# Reading a minibinder interface on an HPt domain

Let's begin with the surface the binder covers. It is a largely helical face of an HPt domain-containing protein from Flammeovirga, with aromatic and aliphatic side chains at one end and charged ones at the other. A 65-residue minibinder lies against it, using its second and third helices.

Here is the target: MKPNFIKTYLTIPLLKMKIWEEIKTFAQEEYQQLSIIKCFQRDFYDLISEARGGITENNQTLLLQSLHTLKGIAGTIGATRLQFITKEAEGMARIDNAFIDEIEHCGKVSIDALNNHCG

And here is the starting binder: MTVEEIKAELREILRENPGAGQEFLAMRVFAILHESGDPDAEEKAEKALEFIEELAEEARRRRRQ

The predicted pose of the binder on its target:
């Protein structure tokens, strides 16, 4: 991991609030917002599990497809830091479970942040 | 719009966007119901969200075959 990556990564906000606020214009009730986050969370953990499986089975195609999809759903919900780290992972020659652990942590804190912006 | 019509719409959205996540589909459900002003929106949303999970399970099974 490059030193410039770490500095840039930590300066990126967890959420792009413009995106989340736009979602709330049509999901105005708290239960609707929580439902969207729950759906994202299910996909997030499924994709993390698939990515780890890709590493374990030496299946580069599955690993990259999982990361690509994860980048997409992160962008859709406004999890901009998570989107950044998954984009960086897509470009890496080798990805190990330690890097997946960092992606997983980022996703967990992003989900917590989304839950704190409901209502 | 009936629950069955919402389900059909979700299948069409997923066909047009094969990589769409559950959150995107949920957003479409709420956008559809928001614009319609449906008095039964909460009940229909609950059923649509259950269907979204079924679609996700179906997609997972296909990827593992």
């Amino acid at each position: 991991m490059k030193p410039n990556f770490i500095k840039t990564y930590l300066t990126i906000p967890l959420l792009k609030m413009k995106i989340w606020e736009e979602i709330k214009t049509f999901a105005q009730e708290e239960y609707q917002q929580l439902s969207i986050i729950k759906c994202f969370q299910r996909d997030f953990y499924d994709l993390i599990s698939e990515a780890r499986g890709g590493i374990t089975e030496n299946n580069q195609t599955l690993l990259l497809q999982s990361l690509h999809t994860l980048k997409g759903i992160a962008g859709t919900i406004g999890a901009t830091r998570l989107q950044f780290i998954t984009k960086e992972a897509e470009g890496m020659a080798r990805i190990d479970n330690a890097f997946i652990d960092e992606i997983e942590h980022c996703g967990k804190v992003s989900i917590d942040a989304l839950n704190n912006h409901c209502g | 719009m009936t629950v069955e019509e919402i389900k059909a719409e979700l299948r069409e959205i997923l066909r047009e966007n094969p990589g769409a996540g559950q959150e995107f589909l949920a957003m479409r459900v709420f956008a559809i119901l928001h614009e319609s002003g449906d008095p039964d929106a909460e009940e229909k949303a609950e059923k649509a969200l259950e269907f979204i999970e079924e679609l996700a399970e179906e997609a997972r099974r296909r990827r593992r075959q």

The structures are models and every effect on binding is an estimate from them, untested by experiment. Each candidate carries one substitution in the binder and is compared with the parent, our best design so far.

## A31→L

We start on helix 2, where the binder's A31 rests against the target's F26. A31→L: a much worse binder, by prediction. The candidate has no reliable modelled placement on the target. Perhaps there is room beside F26 for a methyl group but not for leucine.

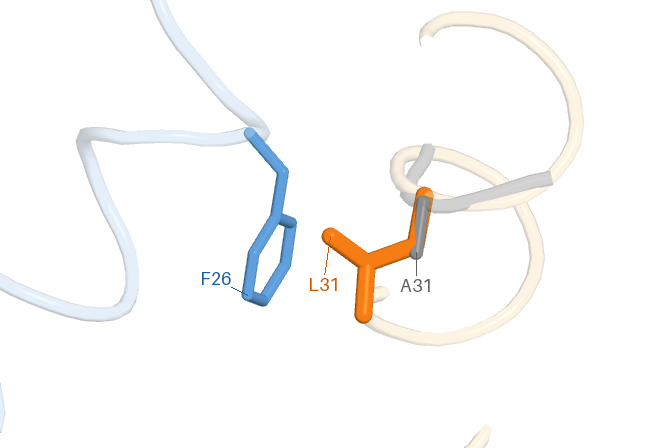
A31→L laid onto the parent's pose beside F26, with the old side chain gray, the new one orange and the target's residues blue. Dashes in these pictures mark polar contacts in a single prediction; the text follows the consensus of the predictions, so the two can differ.

## F30→N

Next door, the binder's F30 lies against the target's Q32, S35 and I36. The F30→N variant is predicted to bind far more weakly than the parent. Its position on the target becomes uncertain, plausibly because a small polar amide cannot cover what the ring covers.

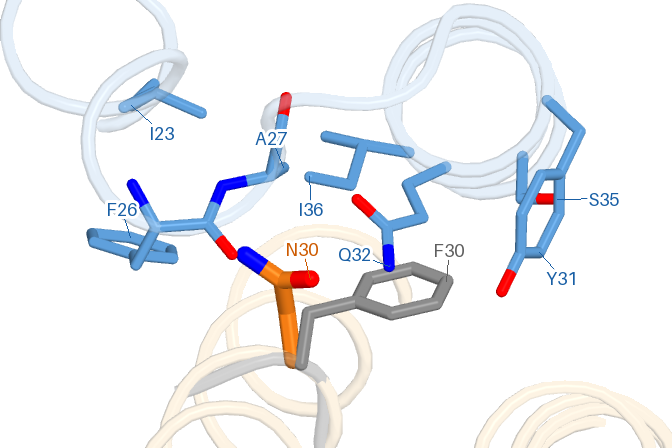
F30→N laid onto the parent's pose, with target residues including Q32, S35 and I36.

## F30→Q

Now the same ring, on Q32, S35 and I36, gives way to a longer amide. Introduced into the parent, F30→Q produces a large predicted loss in binding. Again no dependable pose emerges, so extra length does not seem to replace an aromatic face.

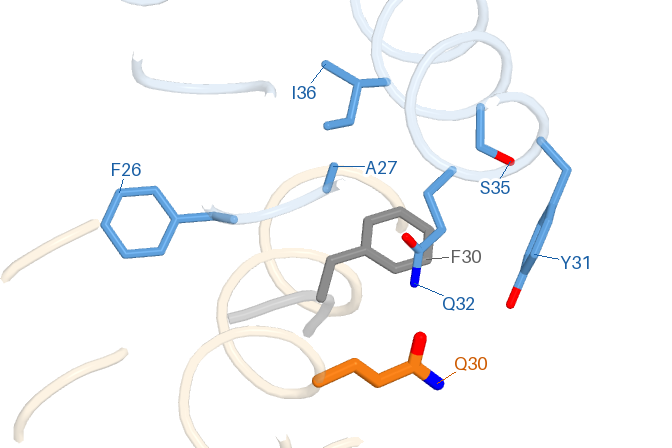
F30→Q, with target residues including Q32, S35 and I36.

## R60→E

Over on helix 3, the binder's R60 forms a salt bridge with the target's D46. With R60→E, we get a much worse predicted binder. The complex cannot be modelled convincingly; presumably an attraction has become a repulsion between carboxylates.

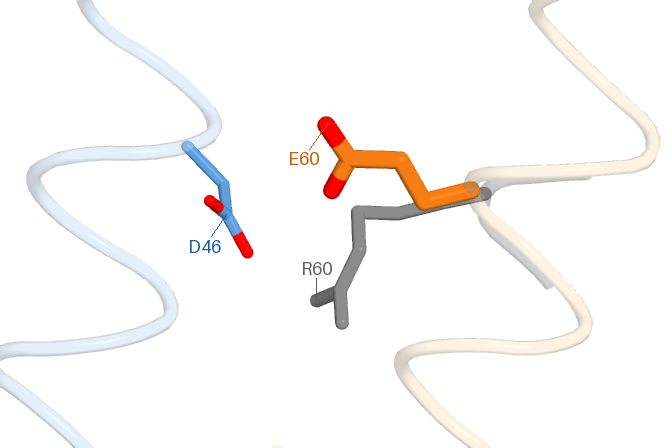
R60→E laid onto the parent's pose, with the target's D46.

## M27→D

The binder's M27 nestles among the target's I23, F26, I36 and T76. The M27→D variant is expected to be far weaker than the parent. It finds no trustworthy placement, probably because burying a charge in these mostly nonpolar surroundings means giving up water with little in return.

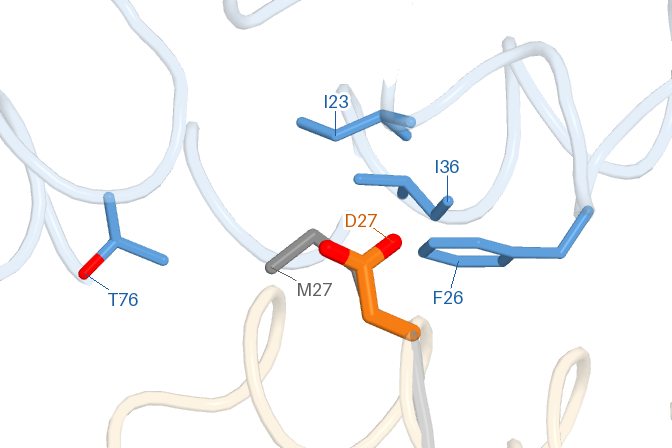
M27→D laid onto the parent's pose, among the target's I23, F26, I36 and T76.

## M27→E

Glutamate comes closer to the length methionine uses to reach I23, F26, I36 and T76. In the parent, M27→E produces a steep drop in computed binding. The pose is again unresolved, which suggests that the charge is the trouble at either length.

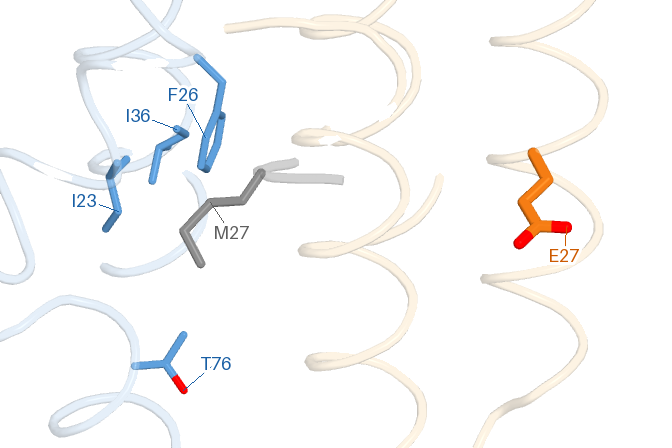
M27→E laid onto the parent's pose, among the target's I23, F26, I36 and T76.

## R63→N

Near the binder's C-terminus, R63 pairs with the target's E50. R63→N: a far worse binder in the prediction. We get no credible pose. Asparagine is short and neutral, so the likely cost is that salt bridge.

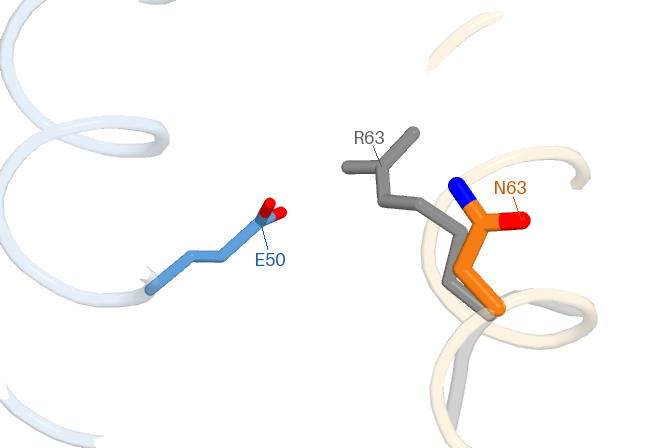
R63→N, with the target's E50.

## F30→Y

Back at the binder's F30, we add a hydroxyl to the ring that covers Q32, S35 and I36. The F30→Y variant is about level with the parent in predicted binding. Tyrosine keeps those contacts and hydrogen-bonds to the target's S35. Taken with the amides, this points to the ring as what matters. The parent keeps phenylalanine.

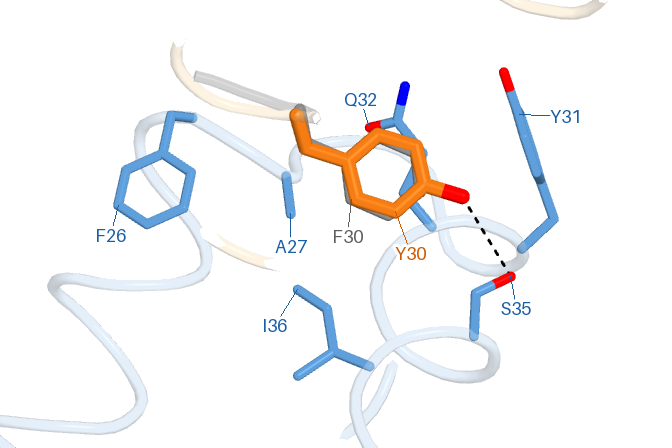
F30→Y, with target residues including Q32, S35 and I36.

## R60→K

What about a different positive side chain for R60, the partner of the target's D46? Introduced into the parent, R60→K produces a predicted gain in binding. Lysine touches D46 and forms a salt bridge just as arginine does, so the contacts don't explain its advantage. This candidate becomes the parent.

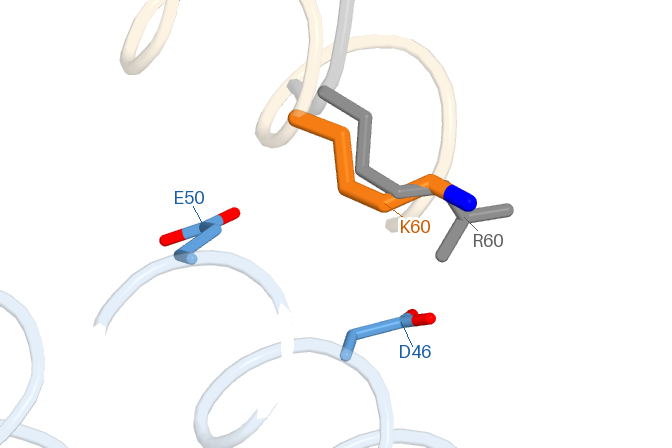
R60→K, with the target's D46 and E50.

## E42→D

On helix 3, the binder's E42 leans against the target's Y31. E42→D, shorter by one methylene, gives a much worse predicted binder. Yet aspartate still touches Y31 and even hydrogen-bonds to it. The contacts offer no clear explanation, though the shorter chain may fit less comfortably.

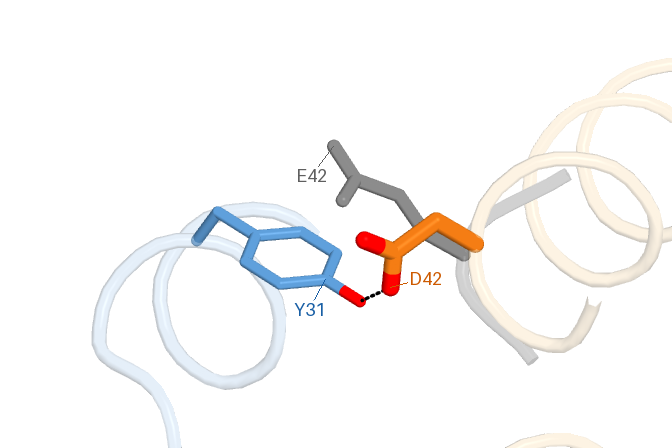
E42→D, with the target's Y31.

## R63→S

We return to the binder's R63 and its bridge to the target's E50. The R63→S variant is modelled as far weaker than the parent. Serine makes no lasting contact, and the binder's E23 also slips off the target's T76. As with asparagine, losing the long, positive side chain seems costly.

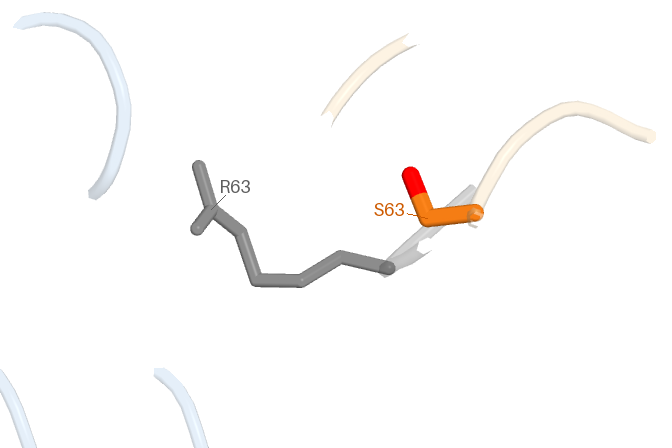
R63→S, with the old binder laid onto the new pose and no target residue near enough to draw.

## Q22→R

In the current parent, the binder's Q22 touches the target's C39 and D43 and hydrogen-bonds to its R42 and D43. Here Q22→R produces a large gain in predicted binding. Arginine lies against C39, R42 and D43, keeps a backbone hydrogen bond to D43, and forms salt bridges with D43 and D46.

That charge pairing probably outweighs what is lost elsewhere: the binder's E23 and F24 leave the target's T76, and its A26 loosens from I36. We carry R22 forward alongside K60.

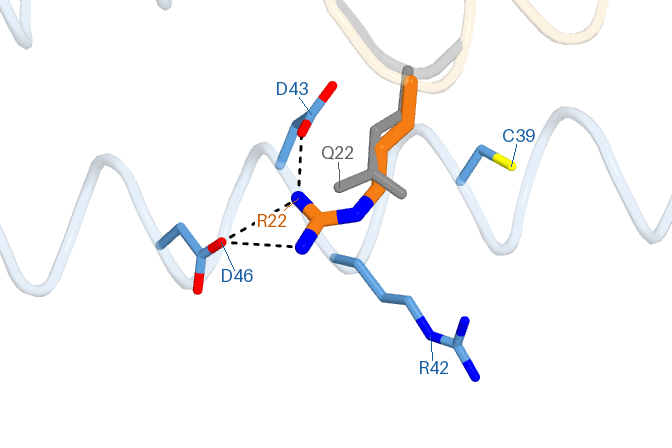
Q22→R, with the target's C39, R42, D43 and D46.

## A26→L

The binder's A26 now only grazes the target's I36 and C39. A26→L: essentially no change in expected binding. Leucine settles against S35, I36 and C39, but the binder's F30 loses S35, and its R22 sits close to the target's like-charged R42. These effects may cancel, and we keep alanine.

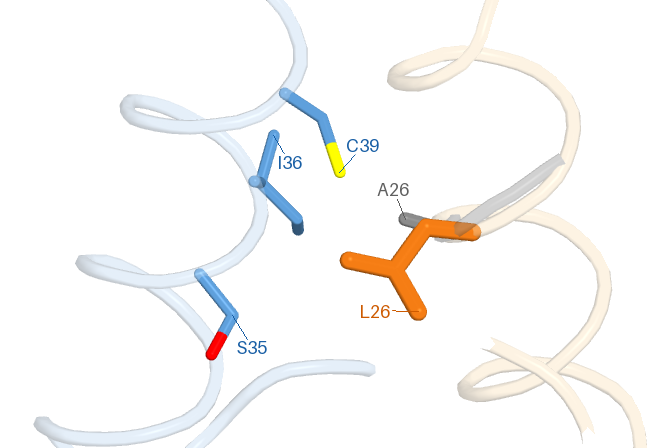
A26→L, with the target's S35, I36 and C39.

## E42→M

Next, the binder's E42, against the target's Y31, becomes uncharged. The E42→M variant is much the same as the parent in computed binding. Methionine also rests on Y31. Considering aspartate too, reach seems to matter more here than charge. Glutamate stays.

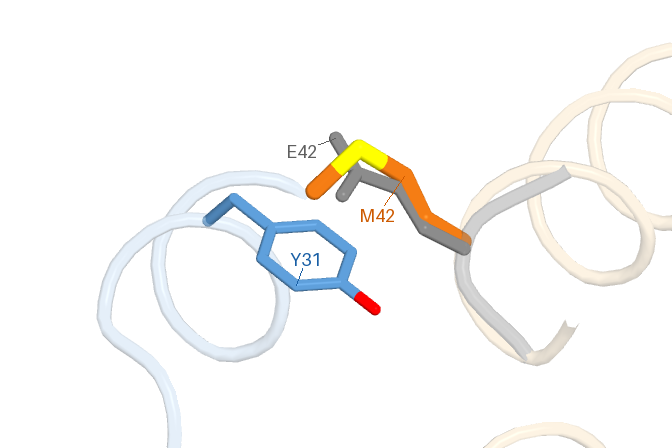
E42→M, with the target's Y31.

## E23→H

The binder's E23 contacts the target's C39, F40 and I73, with its negative charge near D43. Introduced into the parent, E23→H produces little net change in predicted binding. Histidine keeps those contacts, adds T76 and hydrogen-bonds to D43, while the binder's M27 loses the target's I77. That trade may explain the tie, and the parent stands.

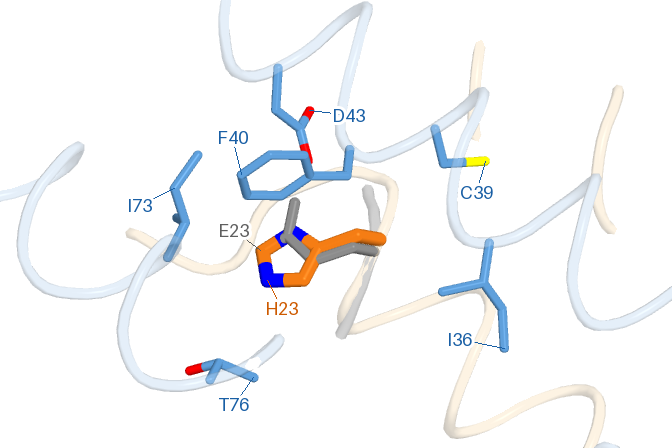
E23→H, with the target's I36, C39, F40, D43, I73 and T76.

## E53→R

On helix 3, the binder's E53 makes a salt bridge with the target's R42. E53→R: a much worse binder, as modelled. Two positive side chains now sit close together, and the binder's K60 no longer rests against the target's D46. Repulsion replacing attraction is the likely cause.

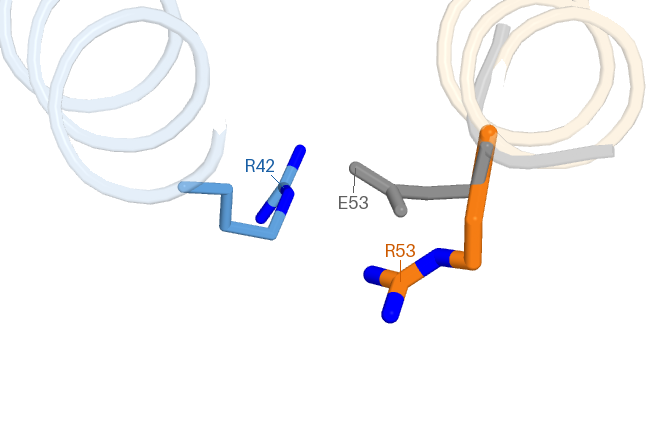
E53→R, with the target's R42.

## What this target wants

The best design carries R60→K and Q22→R, and is predicted to bind far better than the start, with a confidently modelled interface.

Its sequence is: MTVEEIKAELREILRENPGAGREFLAMRVFAILHESGDPDAEEKAEKALEFIEELAEEAKRRRRQ

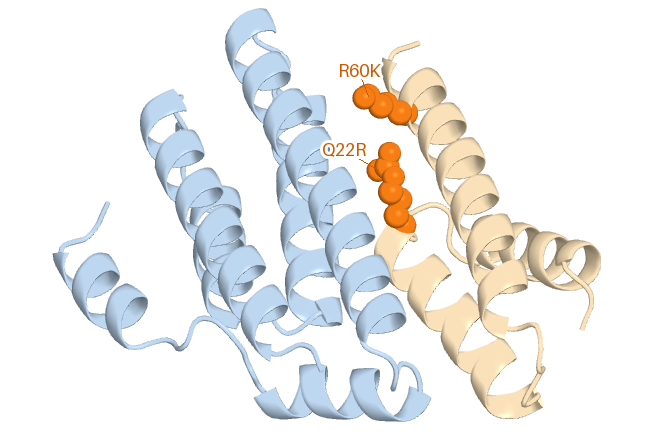
The final complex, with the target pale blue, the binder pale orange and the side chains that differ from the start as orange spheres.

So what do the predictions favor? On the binder's helix 2, they favor nonpolar methionine at 27, among the target's I23, F26, I36, T76 and I77. They favor an aromatic ring at 30 over Q32, S35 and I36, and a small residue at 31 beside F26.

At the charged end, they favor complementary partners: arginine at binder position 22 for the target's D43 and D46, glutamate at 53 for R42, lysine at 60 for D46, and arginine at 63 for E50. There is some latitude at binder positions 23 and 26, and 42 accepts either glutamate or methionine against the target's Y31.

They warn against acids at binder position 27, amides at 30, leucine at 31, aspartate at 42, reversed charges at 53 or 60, and short neutral residues at 63. And an added hydrogen bond or contact, by itself, is no promise of better predicted binding.